# Side-chain swaps in a nanobody against MutT

The target is DNA mismatch repair protein MutT from Bacillales.

Target sequence: MYDWKGASALCMNEGRLLMVLQGKEEEEKRWSVPSGGLEIGETLSECCEREVWEETGYRVNAGKHLYTKWGCEGDISTTIQYYEVQLLGGKATLQDPDGLIHKIEWISFGELNDLPLCFPEDQSILEAYMSKKHNIL

Starting nanobody, numbered sequentially along the chain: EVQLVESGGGVVQPGGSLRLSCAASGFTFDDYPMSWVRQAPGKGPEWVSSIGVISEMTLYADSVKGRFTISRDNSKNTLYLQMNSLRPEDTALYYCAKEKTGTGELEYSSQGTLVTVSS

Co-folded model of the target and the binder:
């Protein structure tokens, strides 16, 4: 069994969640939070910060590890750590060298319901996070 | 010095219910996601459920969805697993686990609590 590890960023600004529209040119594009696989020599929190930069052009500081998504795809065991990140600066920039990122948007709670997600299971996790940060709980 | 002590296991008939508890100490419980993992006889470990630092962040293995409920009480440093509609295939040794930030690894207790579902 092979292990794949990655990180996903939960970045809020002014009540909106940072999300990207991604996919290969020939695929149906779907939304996710910025995310990607762990590289040699970095921690998962560093991976999280790097992926936000690469996919969006925003600079963030990774804070608390809030959640881990466990999965298995065939022989591959997957773990994805979700980090709350603090926006430090930068601006939305389509700079992904593989050409997989097509839009960068700040998504409201209401808009989230209408988005086709790369990972449909994230819907409830993202809603829980956004609700907690906006004093719904 | 992380300590996780499970309890609440036992023998139950199919369709029955059990509530597992996991008492945690040696770390700041509120700051960590937690998981339940089980190991059936002759099989490898199987992830069952996870709960985030925000208690509404929950995830379940497909095999237990709709039947099991994970929860936490941060005031008591305790993780719970409510297991309803139990089936023979739920028979296993159940462990709670603290997640290690940055590595993706789990810290387990050495003992677990045994759940046996049989007629």
């Amino acid at each position: 069994m092979y292990d794949w590890k990655g990180a996903s960023a939960l970045c809020m600004n002014e009540g909106r969640l940072l999300m990207v529209l991604q996919g290969k040119e020939e695929e149906e594009k779907r939304w996710s939070v910025p995310s990607g696989g762990l590289e040699i020599g970095e921690t998962l929190s560093e991976c999280c910060e790097r992926e936000v930069w690469e996919e969006t052009g925003y600079r963030v500081n990774a804070g608390k590890h809030l959640y881990t998504k466990w999965g298995c795809e065939g022989d591959i065991s997957t773990t994805i750590q979700y980090y709350e990140v603090q926006l430090l600066g930068g601006k939305a920039t389509l700079q992904d060298p593989d050409g997989l990122i097509h839009k960068i948007e700040w998504i409201s709670f209401g808009e989230l319901n209408d988005l086709p997600l790369c990972f449909p299971e994230d819907q409830s996790i993202l809603e829980a996070y956004m609700s907690k940060k906006h004093n719904i709980l | 010095e992380v300590q996780l002590v499970e309890s609440g296991g036992g023998v139950v008939q199919p369709g029955g219910s059990l509530r597992l508890s996991c008492a945690a100490s040696g770390f700041t419980f509120d700051d960590y996601p937690m998981s339940w993992v089980r190991q059936a006889p002759g099989k490898g470990p199987e992830w069952v459920s996870s709960i985030g630092v925000i208690s509404e962040m929950t995830l379940y293995a497909d095999s237990v969805k709709g039947r099991f409920t994970i929860s936490r009480d941060n005031s008591k440093n305790t993780l719970y697993l409510q297991m309803n509609s139990l089936r023979p295939e739920d028979t296993a040794l159940y462990y709670c686990a603290k997640e290690k930030t940055g590595t993706g690894e789990l810290e387990y207790s050495s003992q677990g609590t045994l759940v046996t579902v049989s007629s």

All structures and outcomes here come from comparing computed models of the complex, and none is measured.

1. The first mutant puts leucine in place of the nanobody's Val53 and arginine in place of Gly104. Val53 rests against target Lys64 and Leu66, sharing a backbone hydrogen bond with the latter, while Gly104 grazes target Leu44, Trp70, Thr79 and Gln81. The pair is predicted to be severely damaging. No reliable binding pose emerges, perhaps because one or both larger side chains lack room.

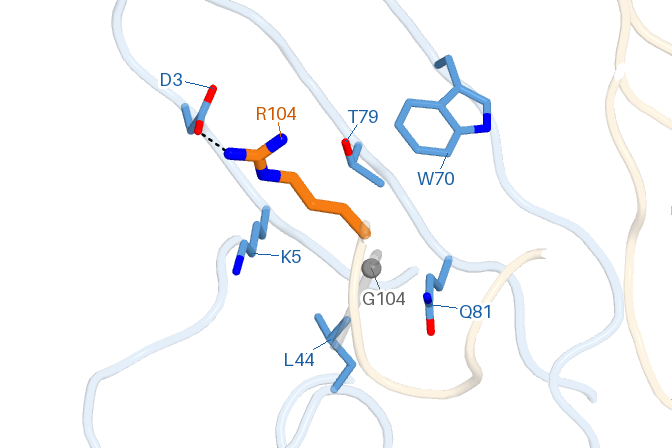
Arginine in place of Gly104, with the old residue gray, the new one orange and target residues, including Leu44, Trp70, Thr79 and Gln81, blue. The close-ups each come from a single predicted structure, whose polar contacts are dashed; a bond that most other predictions lack is treated as absent in the text.

2. Next come glutamine in place of Asp31, which forms a salt bridge with target Lys64, and tryptophan in place of Ser35, which just reaches target Trp70. This mutant is predicted to bind more weakly than the start. Trp35 contacts target Thr68 and Trp70, but the salt bridge becomes a hydrogen bond and binder Leu59 leaves target Tyr67. Those losses may outweigh the added packing.

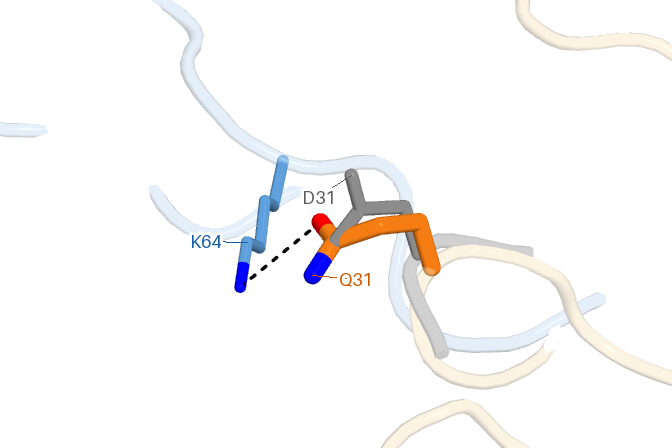
Glutamine in place of Asp31, beside target Lys64.

3. Arginine goes in place of Lys100, which makes a backbone hydrogen bond to target Gln81, and tyrosine in place of Leu106, which lies against target Trp70. The swaps are predicted to be damaging. Tyr106 packs and hydrogen-bonds with Trp70, and binder Glu56 gains a salt bridge to target Lys132, yet Arg100 loses the Gln81 bond, which may matter more.

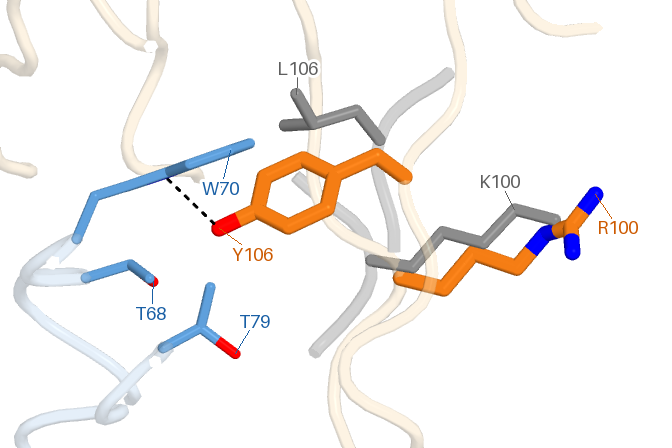
Tyrosine in place of Leu106 and arginine in place of Lys100, with target Thr68, Trp70 and Thr79.

4. This mutant has aspartate in place of Gly52, which skims target Leu66 and Tyr67, and glutamine in place of Leu106, a packing partner of target Trp70. It is predicted to bind far more weakly. The nanobody cannot be placed with confidence; plausibly these polar side chains are poor company for largely hydrophobic neighbours.

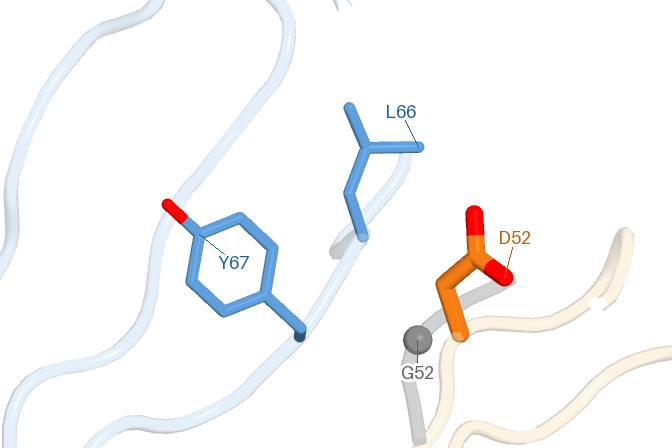
Aspartate in place of Gly52, near target Leu66 and Tyr67.

5. Histidine in place of Lys100 comes with phenylalanine in place of Gly102. Both old residues make backbone hydrogen bonds to target Gln81, and Gly102 also bonds to the backbone of target Leu44. The predicted damage is large. All these bonds disappear, leaving only glancing contact, which suggests the loop can no longer lie close to the target.

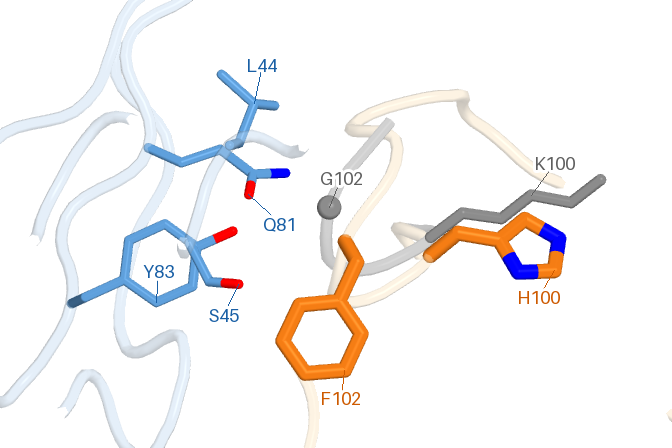
Phenylalanine in place of Gly102 and histidine in place of Lys100, with target Leu44, Ser45, Gln81 and Tyr83.

6. Here tryptophan stands in place of Gly52 and leucine in place of Val53. The glycine lightly touches target Leu66 and Tyr67, and the valine sits against target Lys64 and Leu66. Much weaker binding is predicted. There is no trustworthy pose, and extra bulk may obstruct the backbone hydrogen bond to Leu66.

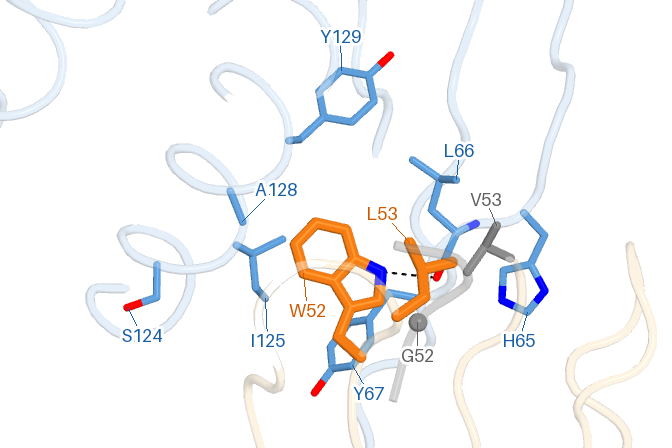
Tryptophan in place of Gly52 and leucine in place of Val53, with target residues including Leu66, Tyr67, Ile125 and Tyr129.

7. The swaps are serine in place of Pro33, which contacts target His65 and Tyr67, and threonine in place of Glu99, which lies along target His65 and Thr68 and hydrogen-bonds to the latter. The mutant is predicted to bind more weakly. The Tyr67 contact and Thr68 bond survive, but neither residue packs against His65, and binder Thr103 loses its backbone bond to target Lys5. Gains elsewhere apparently fail to compensate.

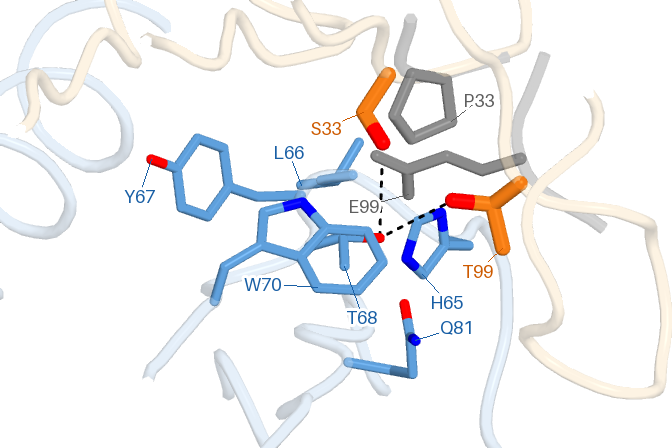
Serine in place of Pro33 and threonine in place of Glu99, with target residues including His65, Tyr67 and Thr68.

8. Phenylalanine goes in place of both Leu59, which touches target Tyr67 and Lys69, and Leu106, which touches target Trp70. This mutant is predicted to bind more tightly and becomes the current lead, carrying both swaps forward. The old contacts persist, and Phe59 also reaches target Ile125. The rings probably cover more hydrophobic surface, though their separate contributions are unknown.

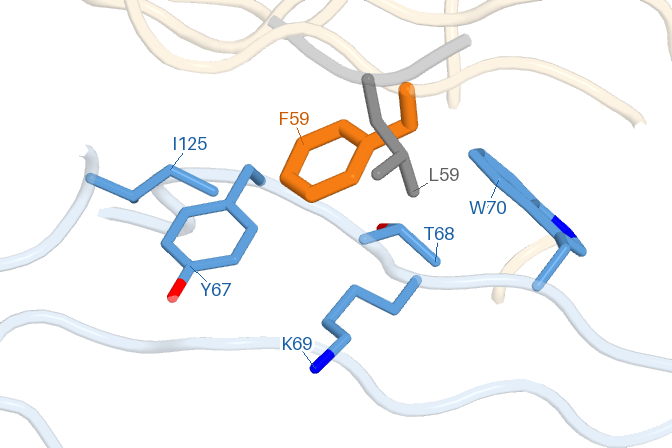
Phenylalanine in place of Leu59, with target residues including Tyr67, Lys69 and Ile125.

9. The current lead receives tyrosine in place of Met57 and tryptophan in place of Thr101. Met57 nestles among target Leu66, Tyr67, Ile125 and Tyr129, while Thr101 brushes target His65 and Tyr83. The combination is predicted to be highly damaging. No convincing complex forms, possibly because rigid rings cannot fit where flexible methionine or small threonine does.

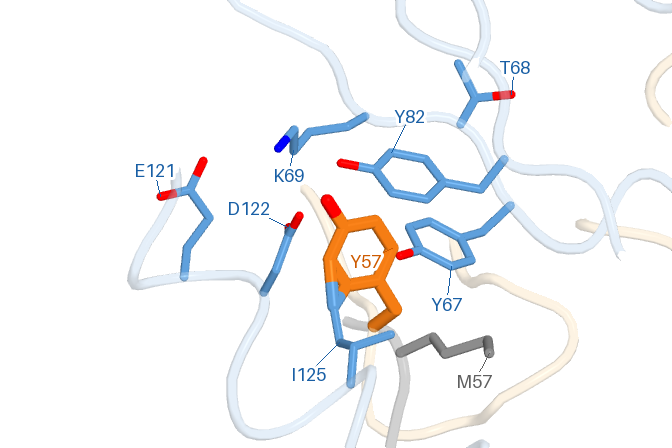
Tyrosine in place of Met57, with target residues including Tyr67, Lys69 and Ile125.

10. Threonine in place of Ser35 is paired with glycine in place of Phe59. The serine scarcely meets target Trp70, whereas the phenylalanine contacts target Tyr67, Lys69 and Ile125. The pair is predicted to be advantageous, and both swaps join the current lead. Thr35 packs against Trp70, Gly59 makes a backbone hydrogen bond to Tyr67, and binder Ser50 and Glu99 gain packing with target Tyr67 and Gln81, respectively. A closer fit here may repay the lost ring and some lost packing elsewhere.

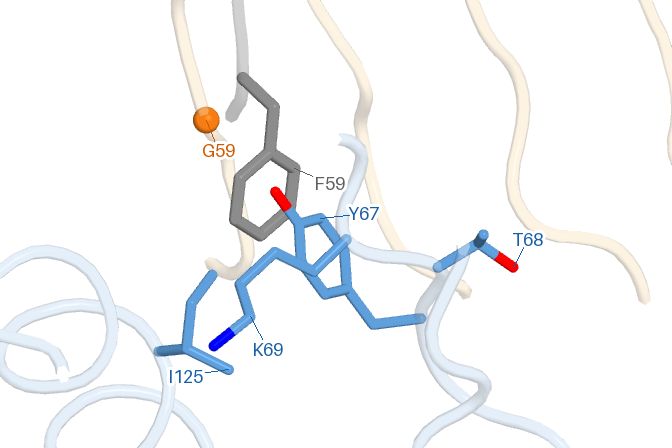
Glycine in place of Phe59, with target Tyr67, Thr68, Lys69 and Ile125.

11. Now aspartate goes in place of Glu56, on the fringe of target Ala128 and Lys132, and leucine in place of Met57, which contacts target Leu66, Tyr67 and Ile125. The mutant is predicted to bind far more weakly than the current lead. Both positions keep their partners, so local contacts do not explain this. Binder Asp31 and Val53 lose packing with target Lys64, as does binder Ile54 with target Tyr129, suggesting a wider shift.

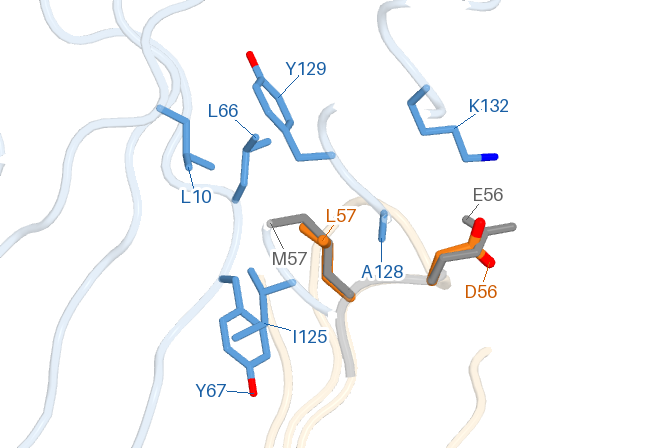
Leucine in place of Met57 and aspartate in place of Glu56, with target residues including Leu66, Tyr67, Ile125 and Lys132.

12. This mutant carries histidine in place of Pro33, which sits against target His65 and Tyr67, and tryptophan in place of Thr35, which meets target Trp70. Binding is predicted to be much weaker. No dependable pose is found, and crowding is a reasonable guess, since both swaps add rings of greater bulk to positions already in contact.

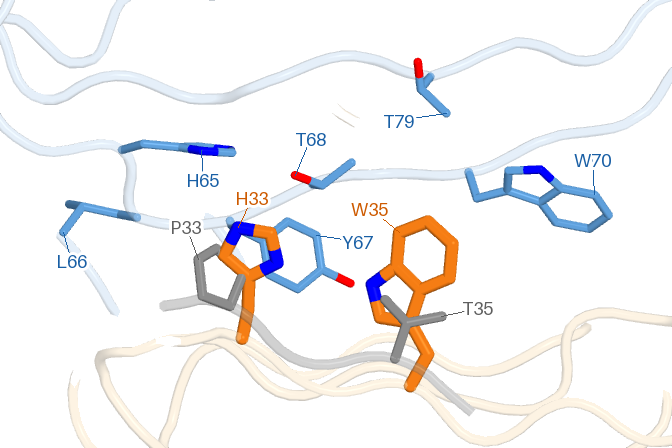
Histidine in place of Pro33 and tryptophan in place of Thr35, with target residues including His65, Tyr67 and Trp70.

13. Aspartate in place of Ile51 accompanies leucine in place of Ile54. Ile51 has only marginal contact with target Tyr67, and Ile54 leans on Tyr129 and Lys132 of a target helix. These swaps are predicted to be very damaging. Leu54 keeps its partners and adds target Leu66, but binder Val53 slips off target Lys64. The contacts explain little; Ile51 usually points into a nanobody's core, where a charge could distort the adjoining loop.

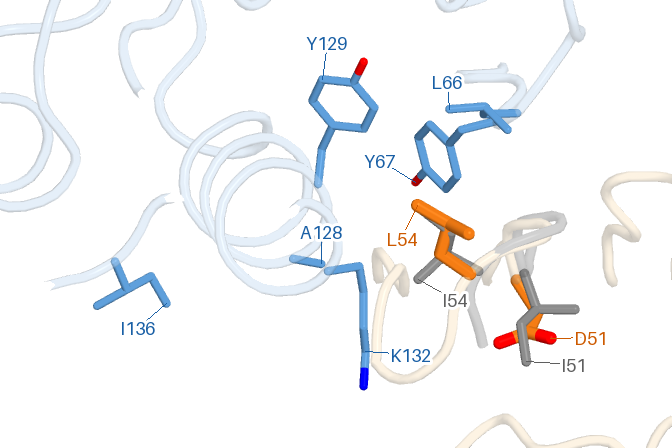
Leucine in place of Ile54 and aspartate in place of Ile51, with target residues including Leu66, Tyr67, Tyr129 and Lys132.

14. Threonine goes in place of Pro33, the neighbour of target His65 and Tyr67, and aspartate in place of Glu105, which grazes target Lys5. The result is predicted to bind far more weakly. Thr33 engages target Thr68 instead, and Asp105 forms a salt bridge with Lys5 but sits near target Asp3. That repulsion, the missing proline packing and a lost backbone bond between binder Gly102 and target Leu44 could all contribute.

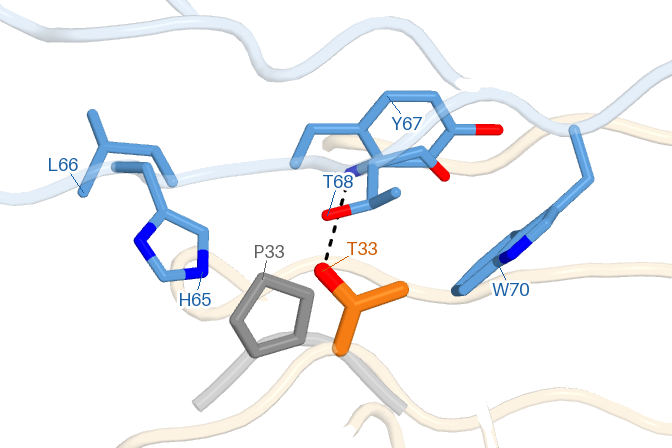
Threonine in place of Pro33, with target residues including His65, Tyr67 and Thr68.

15. Alanine in place of Pro33 comes with threonine in place of Phe106. The proline contacts target His65 and Tyr67, and the phenylalanine covers target Trp70 and Thr79. Weaker binding is predicted. Ala33 hardly reaches the target, Thr106 retains only Trp70, and binder Glu99 lets go of target Gln81. The smaller side chains probably leave the interface underfilled.

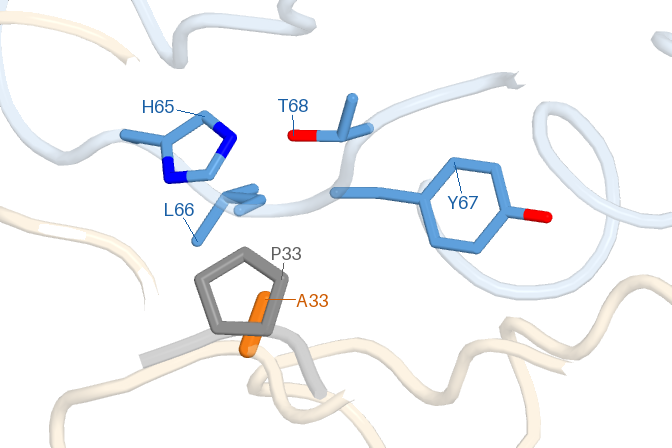
Alanine in place of Pro33, with target His65, Leu66, Tyr67 and Thr68.

16. The swaps are glycine in place of Ser50, which touches target Tyr67, and aspartate in place of Glu99, which contacts target His65 and hydrogen-bonds to target Thr68 and Gln81. They are predicted to be tolerated, with binding about unchanged, so the current lead stays. Asp99 keeps both bonds, and new ones from binder Lys100 and Thr101 may offset reduced packing against Tyr67 and Gln81.

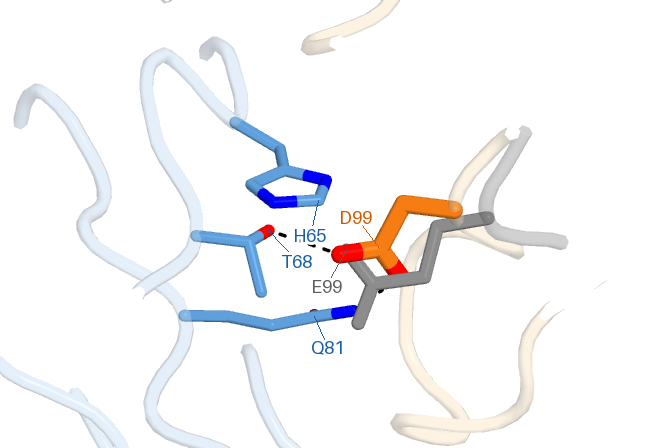
Aspartate in place of Glu99, with target His65, Thr68 and Gln81.

17. This mutant has aspartate in place of Pro33 and tyrosine in place of Val53, two residues that together cover the target strand from Lys64 to Tyr67. It is predicted to bind much more weakly. No credible pose results, perhaps because a charge and a bulky ring disturb the close fit along that strand.

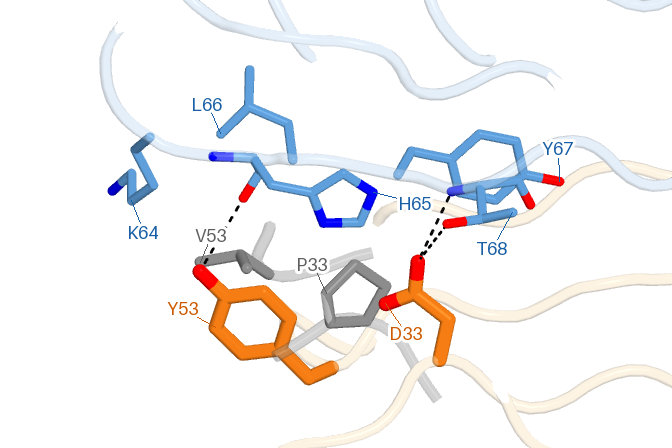
Aspartate in place of Pro33 and tyrosine in place of Val53, with target Lys64 through Thr68.

The best design overall is mutant 10, with threonine in place of Ser35, glycine in place of the original Leu59 and phenylalanine in place of Leu106. It is predicted to bind far more tightly than the start, and its interface is modelled with confidence.

Final sequence: EVQLVESGGGVVQPGGSLRLSCAASGFTFDDYPMTWVRQAPGKGPEWVSSIGVISEMTGYADSVKGRFTISRDNSKNTLYLQMNSLRPEDTALYYCAKEKTGTGEFEYSSQGTLVTVSS

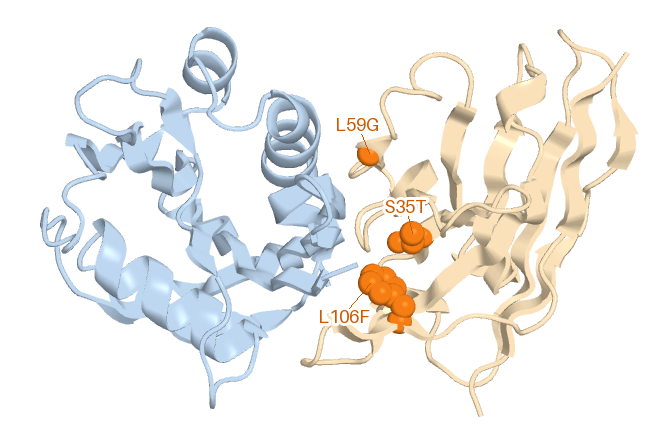
The whole final complex, with the target pale blue, the binder pale orange and the side chains that differ from the start as orange spheres.

The predictions favor a binder that fits closely along the target from Lys64 to Trp70. Because the swaps come in pairs, preferences at single positions remain inferences. At one end, the binder's acidic Asp31 pairs with target Lys64, compact Pro33 meets target His65 and Tyr67, and Val53 bonds to the backbone of target Leu66. At the other, the binder's small Thr35 and aromatic Trp47 and Phe106 gather around target Trp70. Branched Ile54 and flexible Met57 extend the binder's hydrophobic contact onto the target helix bearing Ile125 and Tyr129.

The favored polar contacts come from an acid at binder position 99, glutamate or apparently aspartate, facing target Thr68 and Gln81, and from backbone bonds at binder Gly59, Gly102 and Thr103. Position 59 also accommodates phenylalanine. The predictions argue against replacing binder Pro33 or Met57, adding bulk at positions 52, 53, 102 or 104, placing tryptophan at 35, introducing charge at 51 or 52, or putting a polar group at 106.